Designing a minibinder against chromosomal protein MC1

Target sequence: SNTRNFVLRDEEGNEHGVFTGKQPRQAALKAANRGDGTKSNPDVIRLRERGTKKVHVFKAWKEMVEAPKNRPDWMPEKISKPFVKKEKIEKIE

Starting binder sequence: DEDEELSAEMLIAIFELLLKLSDSKLKEALDYFSNYPAKSKEIAKNKKIAIRYVKKLLKNSDKKARSKIKEEAMKEVYDIADSDD

Predicted starting complex, target first:
């Protein structure tokens, strides 16, 4: 398979964590679920593809949304749904 | 109202709950997804994926096999959501 590796960057340029996936959006969605971003105050996720100087920047958050219609009893009325929005690609250096 | 349908991102959210259900609740989930109205090709595909993994869990009582099925399920729903662009 065509799997790529991404590392998270903080605002100081420190890198940690490794995410695998076909596209950076998948890693951003995983980060959205692990973070504490909201629609009004989203997390800024910076993912550098290992071996490149390209940093993919996303806004990422979770929202409580209504469950699908006719939900079964085990499904709560509102569910935490992840969201991401592409912002830009930054180049280091 | 339309944002509440069985989209890929909704499937990610639902799978976080669904994969922790008891067998009796998994049987209820199977009925729910089997009867879920497929208004679009995307929704039809997403409900089939949910049905497939619920059936896999119900057919495999082994703890190790279930853990592997759960990992495969989460990978697939994130892969589906990855296609937004």
């Amino acid at each position: 398979s065509n799997t790529r590796n991404f590392v998270l960057r903080d605002e100081e340029g420190n890198e940690h964590g490794v995410f695998t996936g076909k596209q950076p959006r998948q890693a951003a969605l995983k980060a959205a679920n692990r973070g504490d971003g909201t629609k009004s105050n989203p997390d800024v996720i910076r993912l550098r593809e290992r071996g490149t100087k390209k940093v993919h920047v996303f806004k990422a958050w979770k929202e409580m949304v209504e469950a699908p219609k006719n939900r079964p009893d085990w499904m709560p009325e509102k569910i935490s749904k992840p969201f991401v929005k592409k912002e830009k690609i930054e180049k280091i250096e | 109202d339309e944002d509440e349908e069985l989209s890929a991102e909704m499937l990610i959210a639902i799978f976080e709950l669904l994969l922790k259900l008891s067998d009796s609740k998994l049987k209820e989930a199977l009925d729910y997804f089997s009867n879920y109205p497929a208004k679009s090709k995307e929704i039809a595909k997403n409900k089939k994926i949910a049905i497939r993994y619920v059936k896999k869990l119900l057919k495999n009582s082994d703890k190790k096999a279930r853990s592997k099925i759960k990992e495969e399920a989460m990978k697939e729903v994130y892969d589906i959501a990855d296609s937004d662009d």

All structures and binding outcomes here are computed predictions, not measurements.

1. Problem: Is the Tyr32Ile, Asp85Pro design predicted to out-bind the starting binder? Solution: No, it falls far short. Tyr32, in binder helix 2, hydrogen-bonds to the backbone of target Lys69 and lies along the target loop from Asn70 to Pro72. Isoleucine, lacking the ring and hydroxyl, keeps only target Pro72. Binder position 85 merely grazes the target either way, so losing tyrosine is the likelier cause.

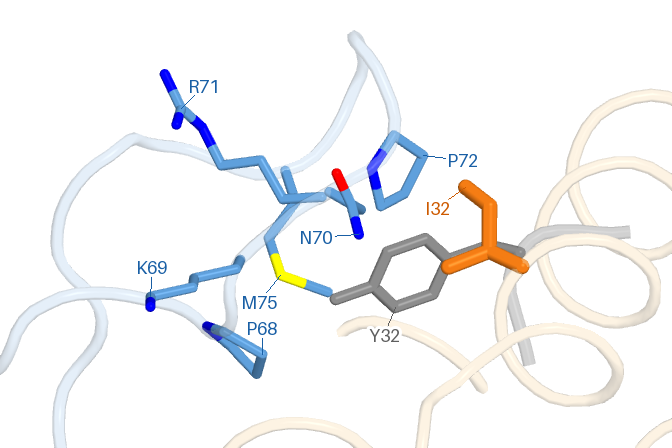
Tyr32Ile beside target Lys69 to Pro72, with the old side chain gray, the new one orange and target residues blue. Throughout, dashed lines are the polar contacts of just the one model drawn; some don't hold up in repeat predictions, and the text doesn't count them.

2. Problem: Do Met10Leu, Tyr78Met and Asp82Ala damage the modelled interface? Solution: Yes, predicted binding suffers. In binder helix 4, Tyr78 covers target Gln26, Leu29 and Lys30 and hydrogen-bonds to Asn33, while methionine reaches only Lys30. Binder Ala82 rests against target Arg25 but forfeits aspartate's hydrogen bonds to the target backbone. These losses may outweigh the contact that Leu10, in helix 1, adds with target Ile79.

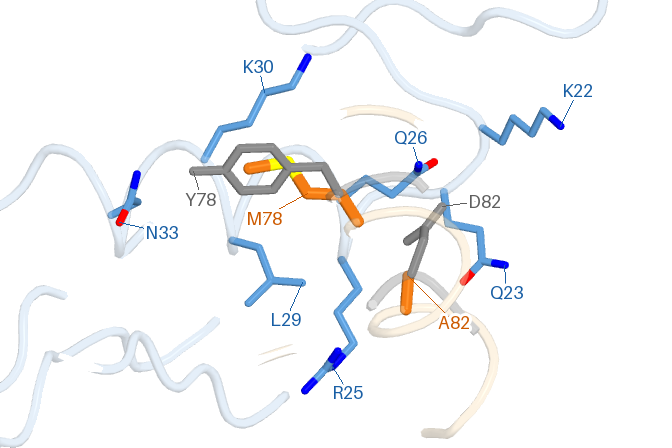
Asp82Ala and Tyr78Met with target Gln23, Arg25, Gln26, Lys30 and Asn33.

3. Problem: Are Glu4Gln and Asp79Gln harmful or helpful? Solution: Helpful, by prediction, and both carry forward in the new running best. Gln4, in the binder's opening loop, hydrogen-bonds to target Glu66, which plausibly prefers a neutral amide to another acid. Binder position 79 loses its hydrogen bond to target Gln26, while binder Asp82 gains one to the backbone of target Lys22. Neither change is tested alone.

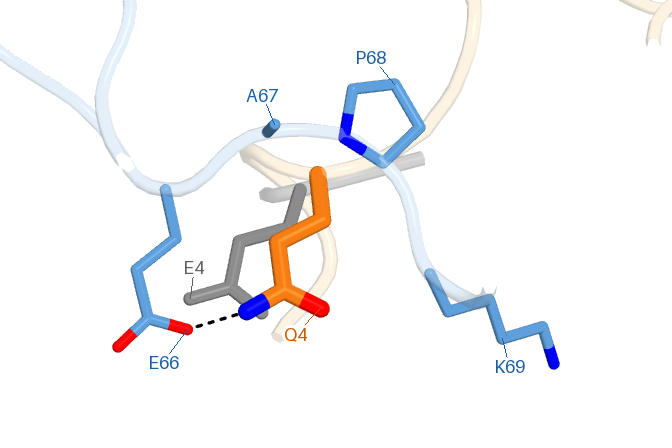
Glu4Gln beside target Glu66 to Lys69.

4. Problem: How do Gln4Gly, Met10Leu and Lys25Asn affect the bound state? Solution: It is predicted to be greatly destabilised. Glycine gives up the hydrogen bond to target Glu66, and binder Leu10 only brushes target Pro68. Binder Ile14 also leaves that proline, and binder Tyr32 loses its bond to target Lys69. Asn25, in helix 2, touches target Trp74 as lysine does, so its own contacts explain little.

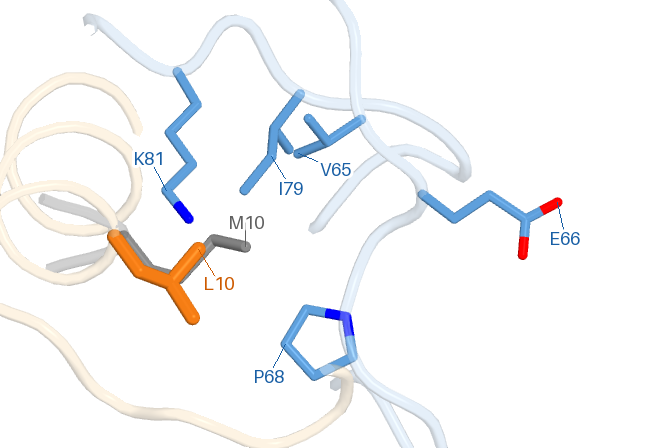
Met10Leu with target Pro68, Ile79 and Lys81.

5. Problem: Can the Gln4Arg, Glu28Ala, Tyr36Ala design out-bind the running best in the model? Solution: No, its predicted binding falls short. Binder Arg4 leans on target Lys69, a like charge, instead of bonding to target Glu66, and binder Tyr32 loses its hydrogen bond to the target backbone. The alanines replace side chains that only skim target Trp74 and Pro68, so the lost hydrogen bonds may matter more.

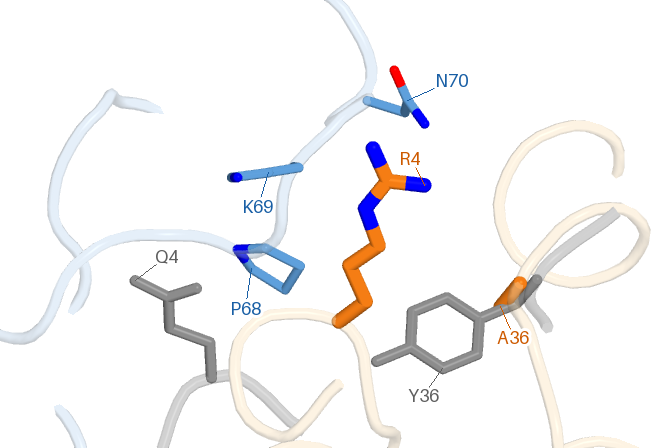
Gln4Arg and Tyr36Ala near target Pro68 to Asn70, with the old binder laid onto the new pose.

6. Problem: Do Gln4Gly and Met10Leu by themselves damage the interface? Solution: Yes, binding is expected to suffer. Binder Leu10 now sits against target Pro68 and Ile79, but glycine again drops the bond to target Glu66, and binder Leu17 leaves target Ile79. Design 4 differs only by Lys25Asn and fares worse still, suggesting that asparagine carries its own cost in this setting.

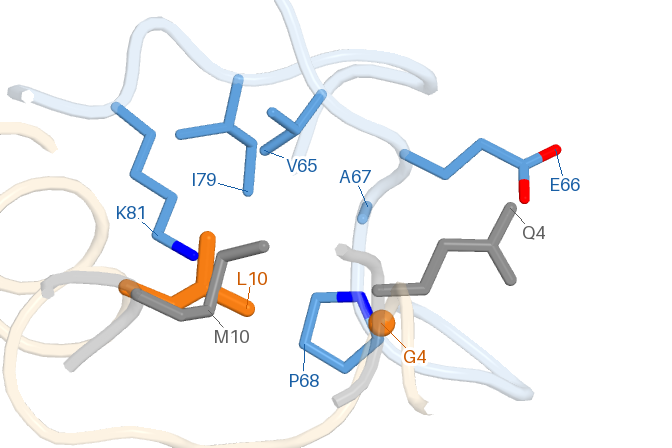
Met10Leu and Gln4Gly with target Glu66, Pro68 and Ile79.

7. Problem: Are Ala13Ile, Ile14Val and Tyr78Gln harmful or helpful? Solution: Very harmful, the prediction suggests. No reliable bound arrangement emerges, so the new contacts are unknown. In the running best, Ala13 lies close to target Ile79 to Lys81, Ile14 meets target Trp74 and Met75, and Tyr78 covers the target helix around Lys30. Crowding at the first position or lost packing at the others is possible.

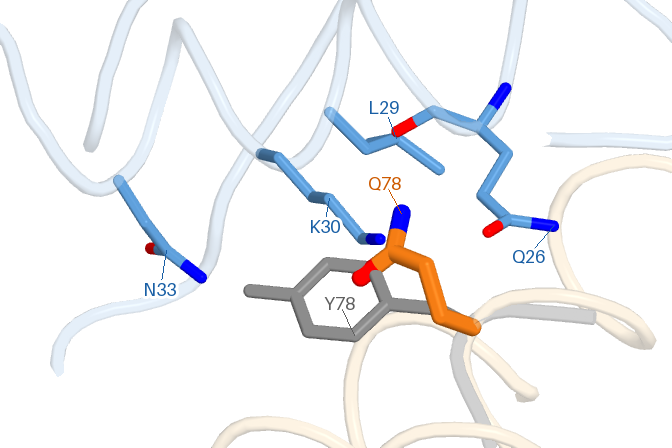
Tyr78Gln near target Gln26, Leu29, Lys30 and Asn33, with the variant laid onto the earlier design's pose.

8. Problem: How would you characterise the impact of Met10Leu, Lys75Asp and Tyr78Ala on the bound state? Solution: The modelled bound state is stabilised, and all three carry forward in the running best. The binder shifts, and Ala78 makes no lasting contact. Unlike the lysine it replaces, Asp75 in helix 4 engages the target, with a salt bridge to Lys30, a backbone hydrogen bond to Gln26 and packing against Gly21. Binder Leu10 nestles among target Pro68, Ile79 and Lys81, while binder Asp3 and Gln4 hydrogen-bond to the target's Lys69 backbone and Lys81, respectively. Better charge pairing may offset the missing ring, though no change is isolated.

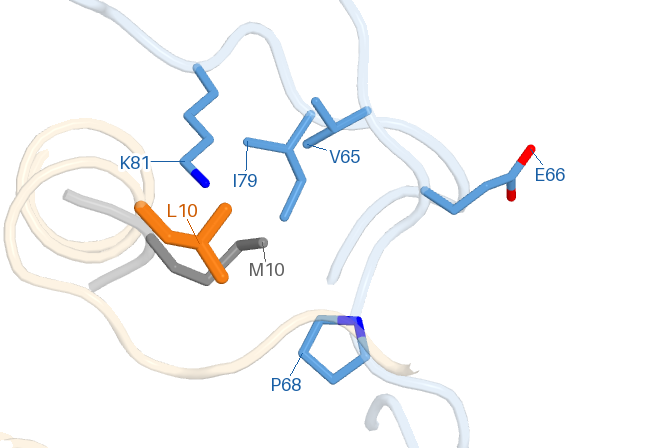
Met10Leu among target Val65, Pro68, Ile79 and Lys81.

9. Problem: Is the Leu17Met, Asp82Leu design expected to out-bind the running best? Solution: No, it falls short. Met17, in binder helix 1, extends from target Pro76 to Trp74 and Ile79, and Leu82, in the binder's tail, meets target Gln23, Arg25 and Gln26. However, binder Asp84 loses its salt bridge to target Lys86, and binder Gln4 and Tyr32 lose packing. The local gains may come at the expense of the wider fit.

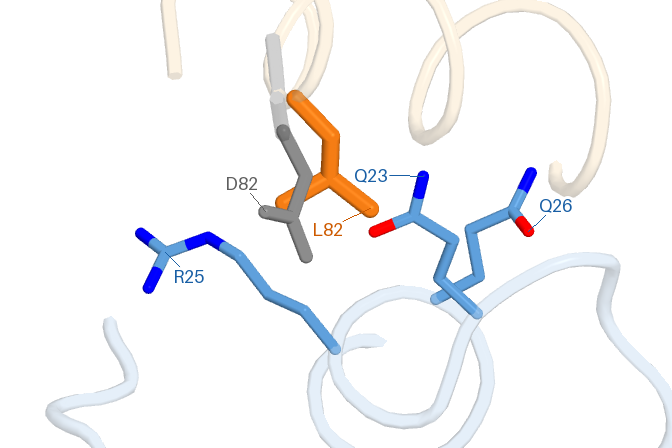
Asp82Leu beside target Gln23, Arg25 and Gln26.

10. Problem: Would Gln4Gly, Lys25Asn and Asp82Ala damage the interface? Solution: Yes, modelled binding suffers. Glycine surrenders packing against target Val65 and Pro68 and the hydrogen bond to Lys81. Binder Asp3 releases target Lys69, and binder Glu9 loses its salt bridge to target Arg25. Binder Asn25 settles against target Trp74 and Ala82 makes a backbone hydrogen bond to target Gln23, apparently without compensating.

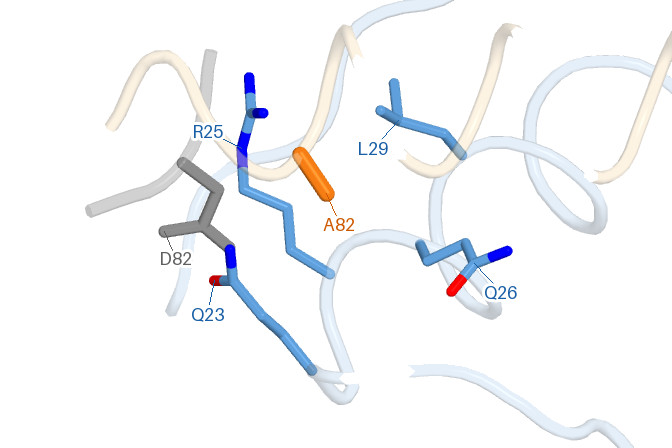
Asp82Ala with target Gln23, Arg25 and Gln26.

11. Problem: Are Ala13Gly, Lys25Asn and Glu28Gln harmful or helpful? Solution: Harmful, according to the prediction. Binder position 13 still only skims target Ile79, position 28 stays at the edge of target Trp74, and Asn25 rests on that ring. Elsewhere some polar contacts form, but the binder's Leu10, Met74 and Asp84 lose target Lys81, Lys30 and Lys86, respectively. Glycine may loosen helix 1, though the contacts point to no single cause.

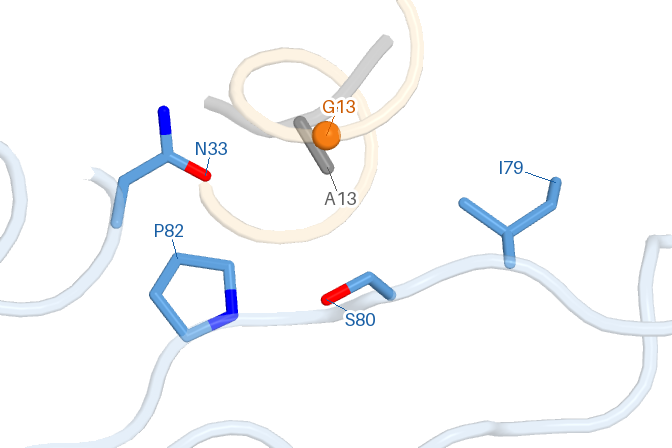
Ala13Gly near target Asn33, Ile79, Ser80 and Pro82.

12. Problem: What do Ala29Ile, Tyr32Ile and Gln79Tyr do to the bound state? Solution: It is strongly destabilised in the model. Binder Ile29 keeps alanine's contact with target Trp74, Ile32 holds target Pro72 but trades Met75 for Arg71, and Tyr79 meets target Arg25 instead of Gln26. Binder Gln4 and Leu10 lose packing. Tyr32 already lacks its hydrogen bond in the running best, so this result and design 1 hint that the ring itself matters.

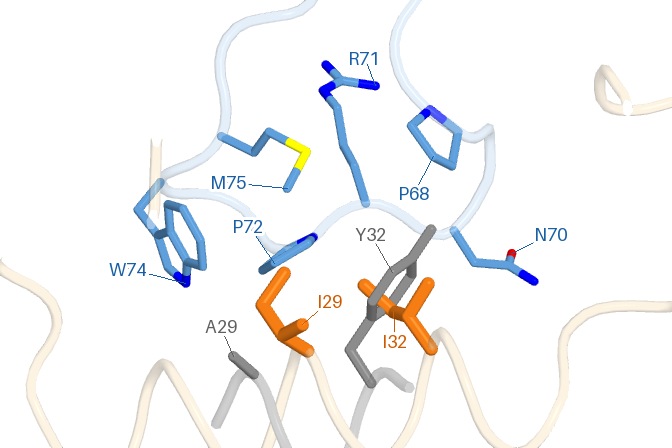
Tyr32Ile and Ala29Ile with target Arg71, Pro72, Trp74 and Met75.

13. Problem: Can the Asp1Tyr, Leu17Gly, Gln79Leu design beat the running best in predicted binding? Solution: No, it falls far short. Binder Tyr1 finds no lasting partner, and Leu79 retains the contact with target Gln26. Gly17 removes the side chain that rests on target Pro76, and binder Ile12 leaves target Pro82. Putting flexible glycine in place of a helix-favouring, nonpolar leucine is the likeliest cause.

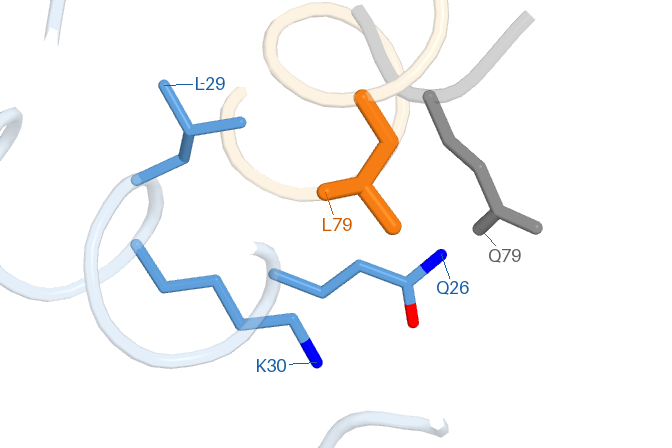
Gln79Leu near target Gln26, Leu29 and Lys30, with the old binder laid onto the new pose.

14. Problem: Do Asp3Thr, Ile14Leu and Leu18Phe damage the interface? Solution: Yes, computed binding suffers. Binder Thr3 touches target Pro68 and Lys69 but lacks aspartate's hydrogen bond to the target backbone. In helix 1, Leu14 keeps target Met75 and Ile79 but loses Trp74, which binder Phe18 contacts as leucine does. Both helix changes stay nonpolar, so shape may matter here, as may the missing bond.

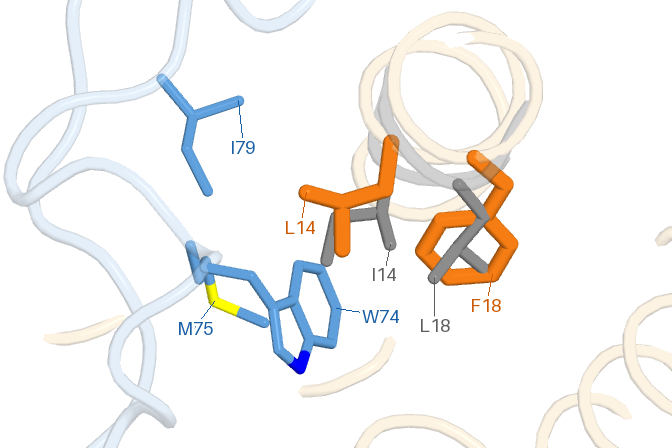
Ile14Leu and Leu18Phe with target Trp74, Met75 and Ile79.

15. Problem: Are Asp3Met, Ala29Phe and Ala78Gln harmful or helpful? Solution: Severely harmful, by prediction. The binder cannot be placed with confidence, so any explanation is tentative. Methionine cannot reproduce aspartate's bond to the backbone of target Lys69, and phenylalanine may crowd target Trp74. Binder Gln78 replaces an alanine without lasting contacts and also appears in the similarly unresolved design 7, but is never tested alone.

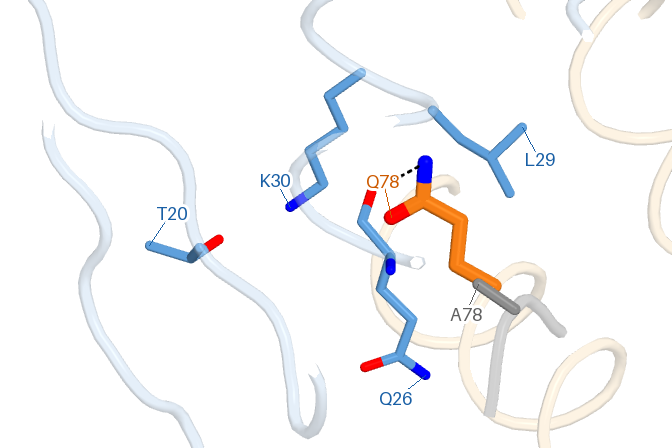
Ala78Gln with target Thr20, Gln26, Leu29 and Lys30.

16. Problem: How do Ser7Thr and Gln79Ala affect the bound state? Solution: It is predicted to be destabilised. Binder loop position 7 only grazes target Lys81 with either side chain. Ala79 largely gives up glutamine's packing against target Gln26, which may explain the result, even though binder Ile12 gains contact with target Leu29.

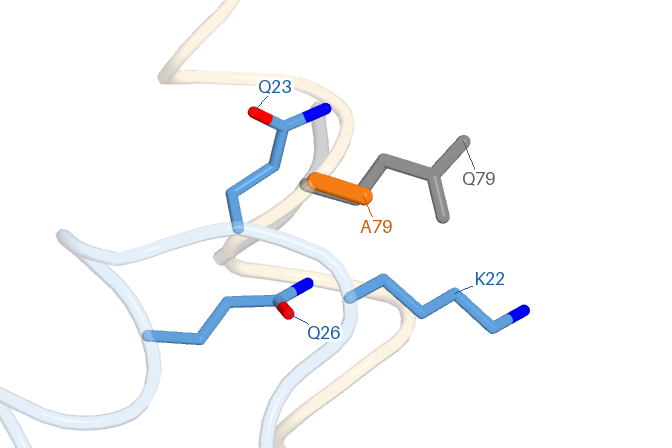
Gln79Ala beside target Lys22, Gln23 and Gln26.

The best design overall is design 8, which has a confidently predicted interface and carries Glu4Gln, Met10Leu, Lys75Asp, Tyr78Ala and Asp79Gln.

Final binder sequence: DEDQELSAELLIAIFELLLKLSDSKLKEALDYFSNYPAKSKEIAKNKKIAIRYVKKLLKNSDKKARSKIKEEAMDEVAQIADSDD

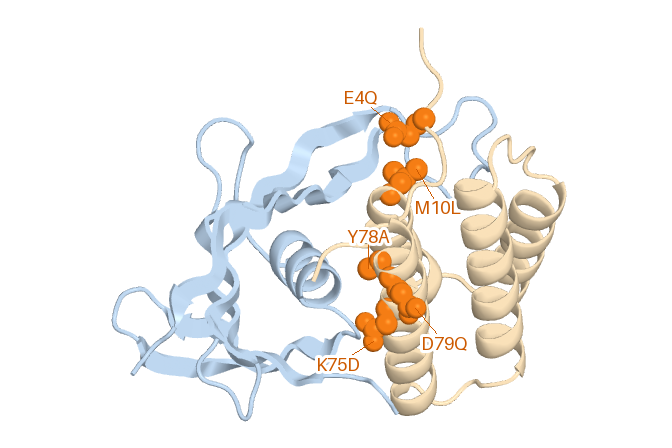
The whole final complex, with the target pale blue, the binder pale orange and side chains that differ from the start as orange spheres.

Against MC1, the predictions favour a nonpolar binder face along the target stretch from Pro68 to Ile79. The binder supplies aliphatic Leu10, Ile14 and Leu17, with Leu18, Leu21 and small Ala29 around target Trp74, and aromatic Tyr32 against target Pro72 and Met75.

Around that face, they favour acids opposite the target's basic residues: binder Glu9 for target Arg25, Glu71 and Asp75 for target Lys30, Asp84 for target Lys86, and Asp85 for target Arg4. They also favour hydrogen-bonding Asp3 and Gln4 in the binder's opening loop, and Gln79 reaching target Gln26. Binder position 78 can be small in the shifted pose that includes Asp75.

The predictions discourage glycine at binder positions 4, 13 and 17, asparagine at 25, bulk at 29, isoleucine at 32 and glutamine at 78. Most of these appear only alongside other changes, so their individual costs remain inferences.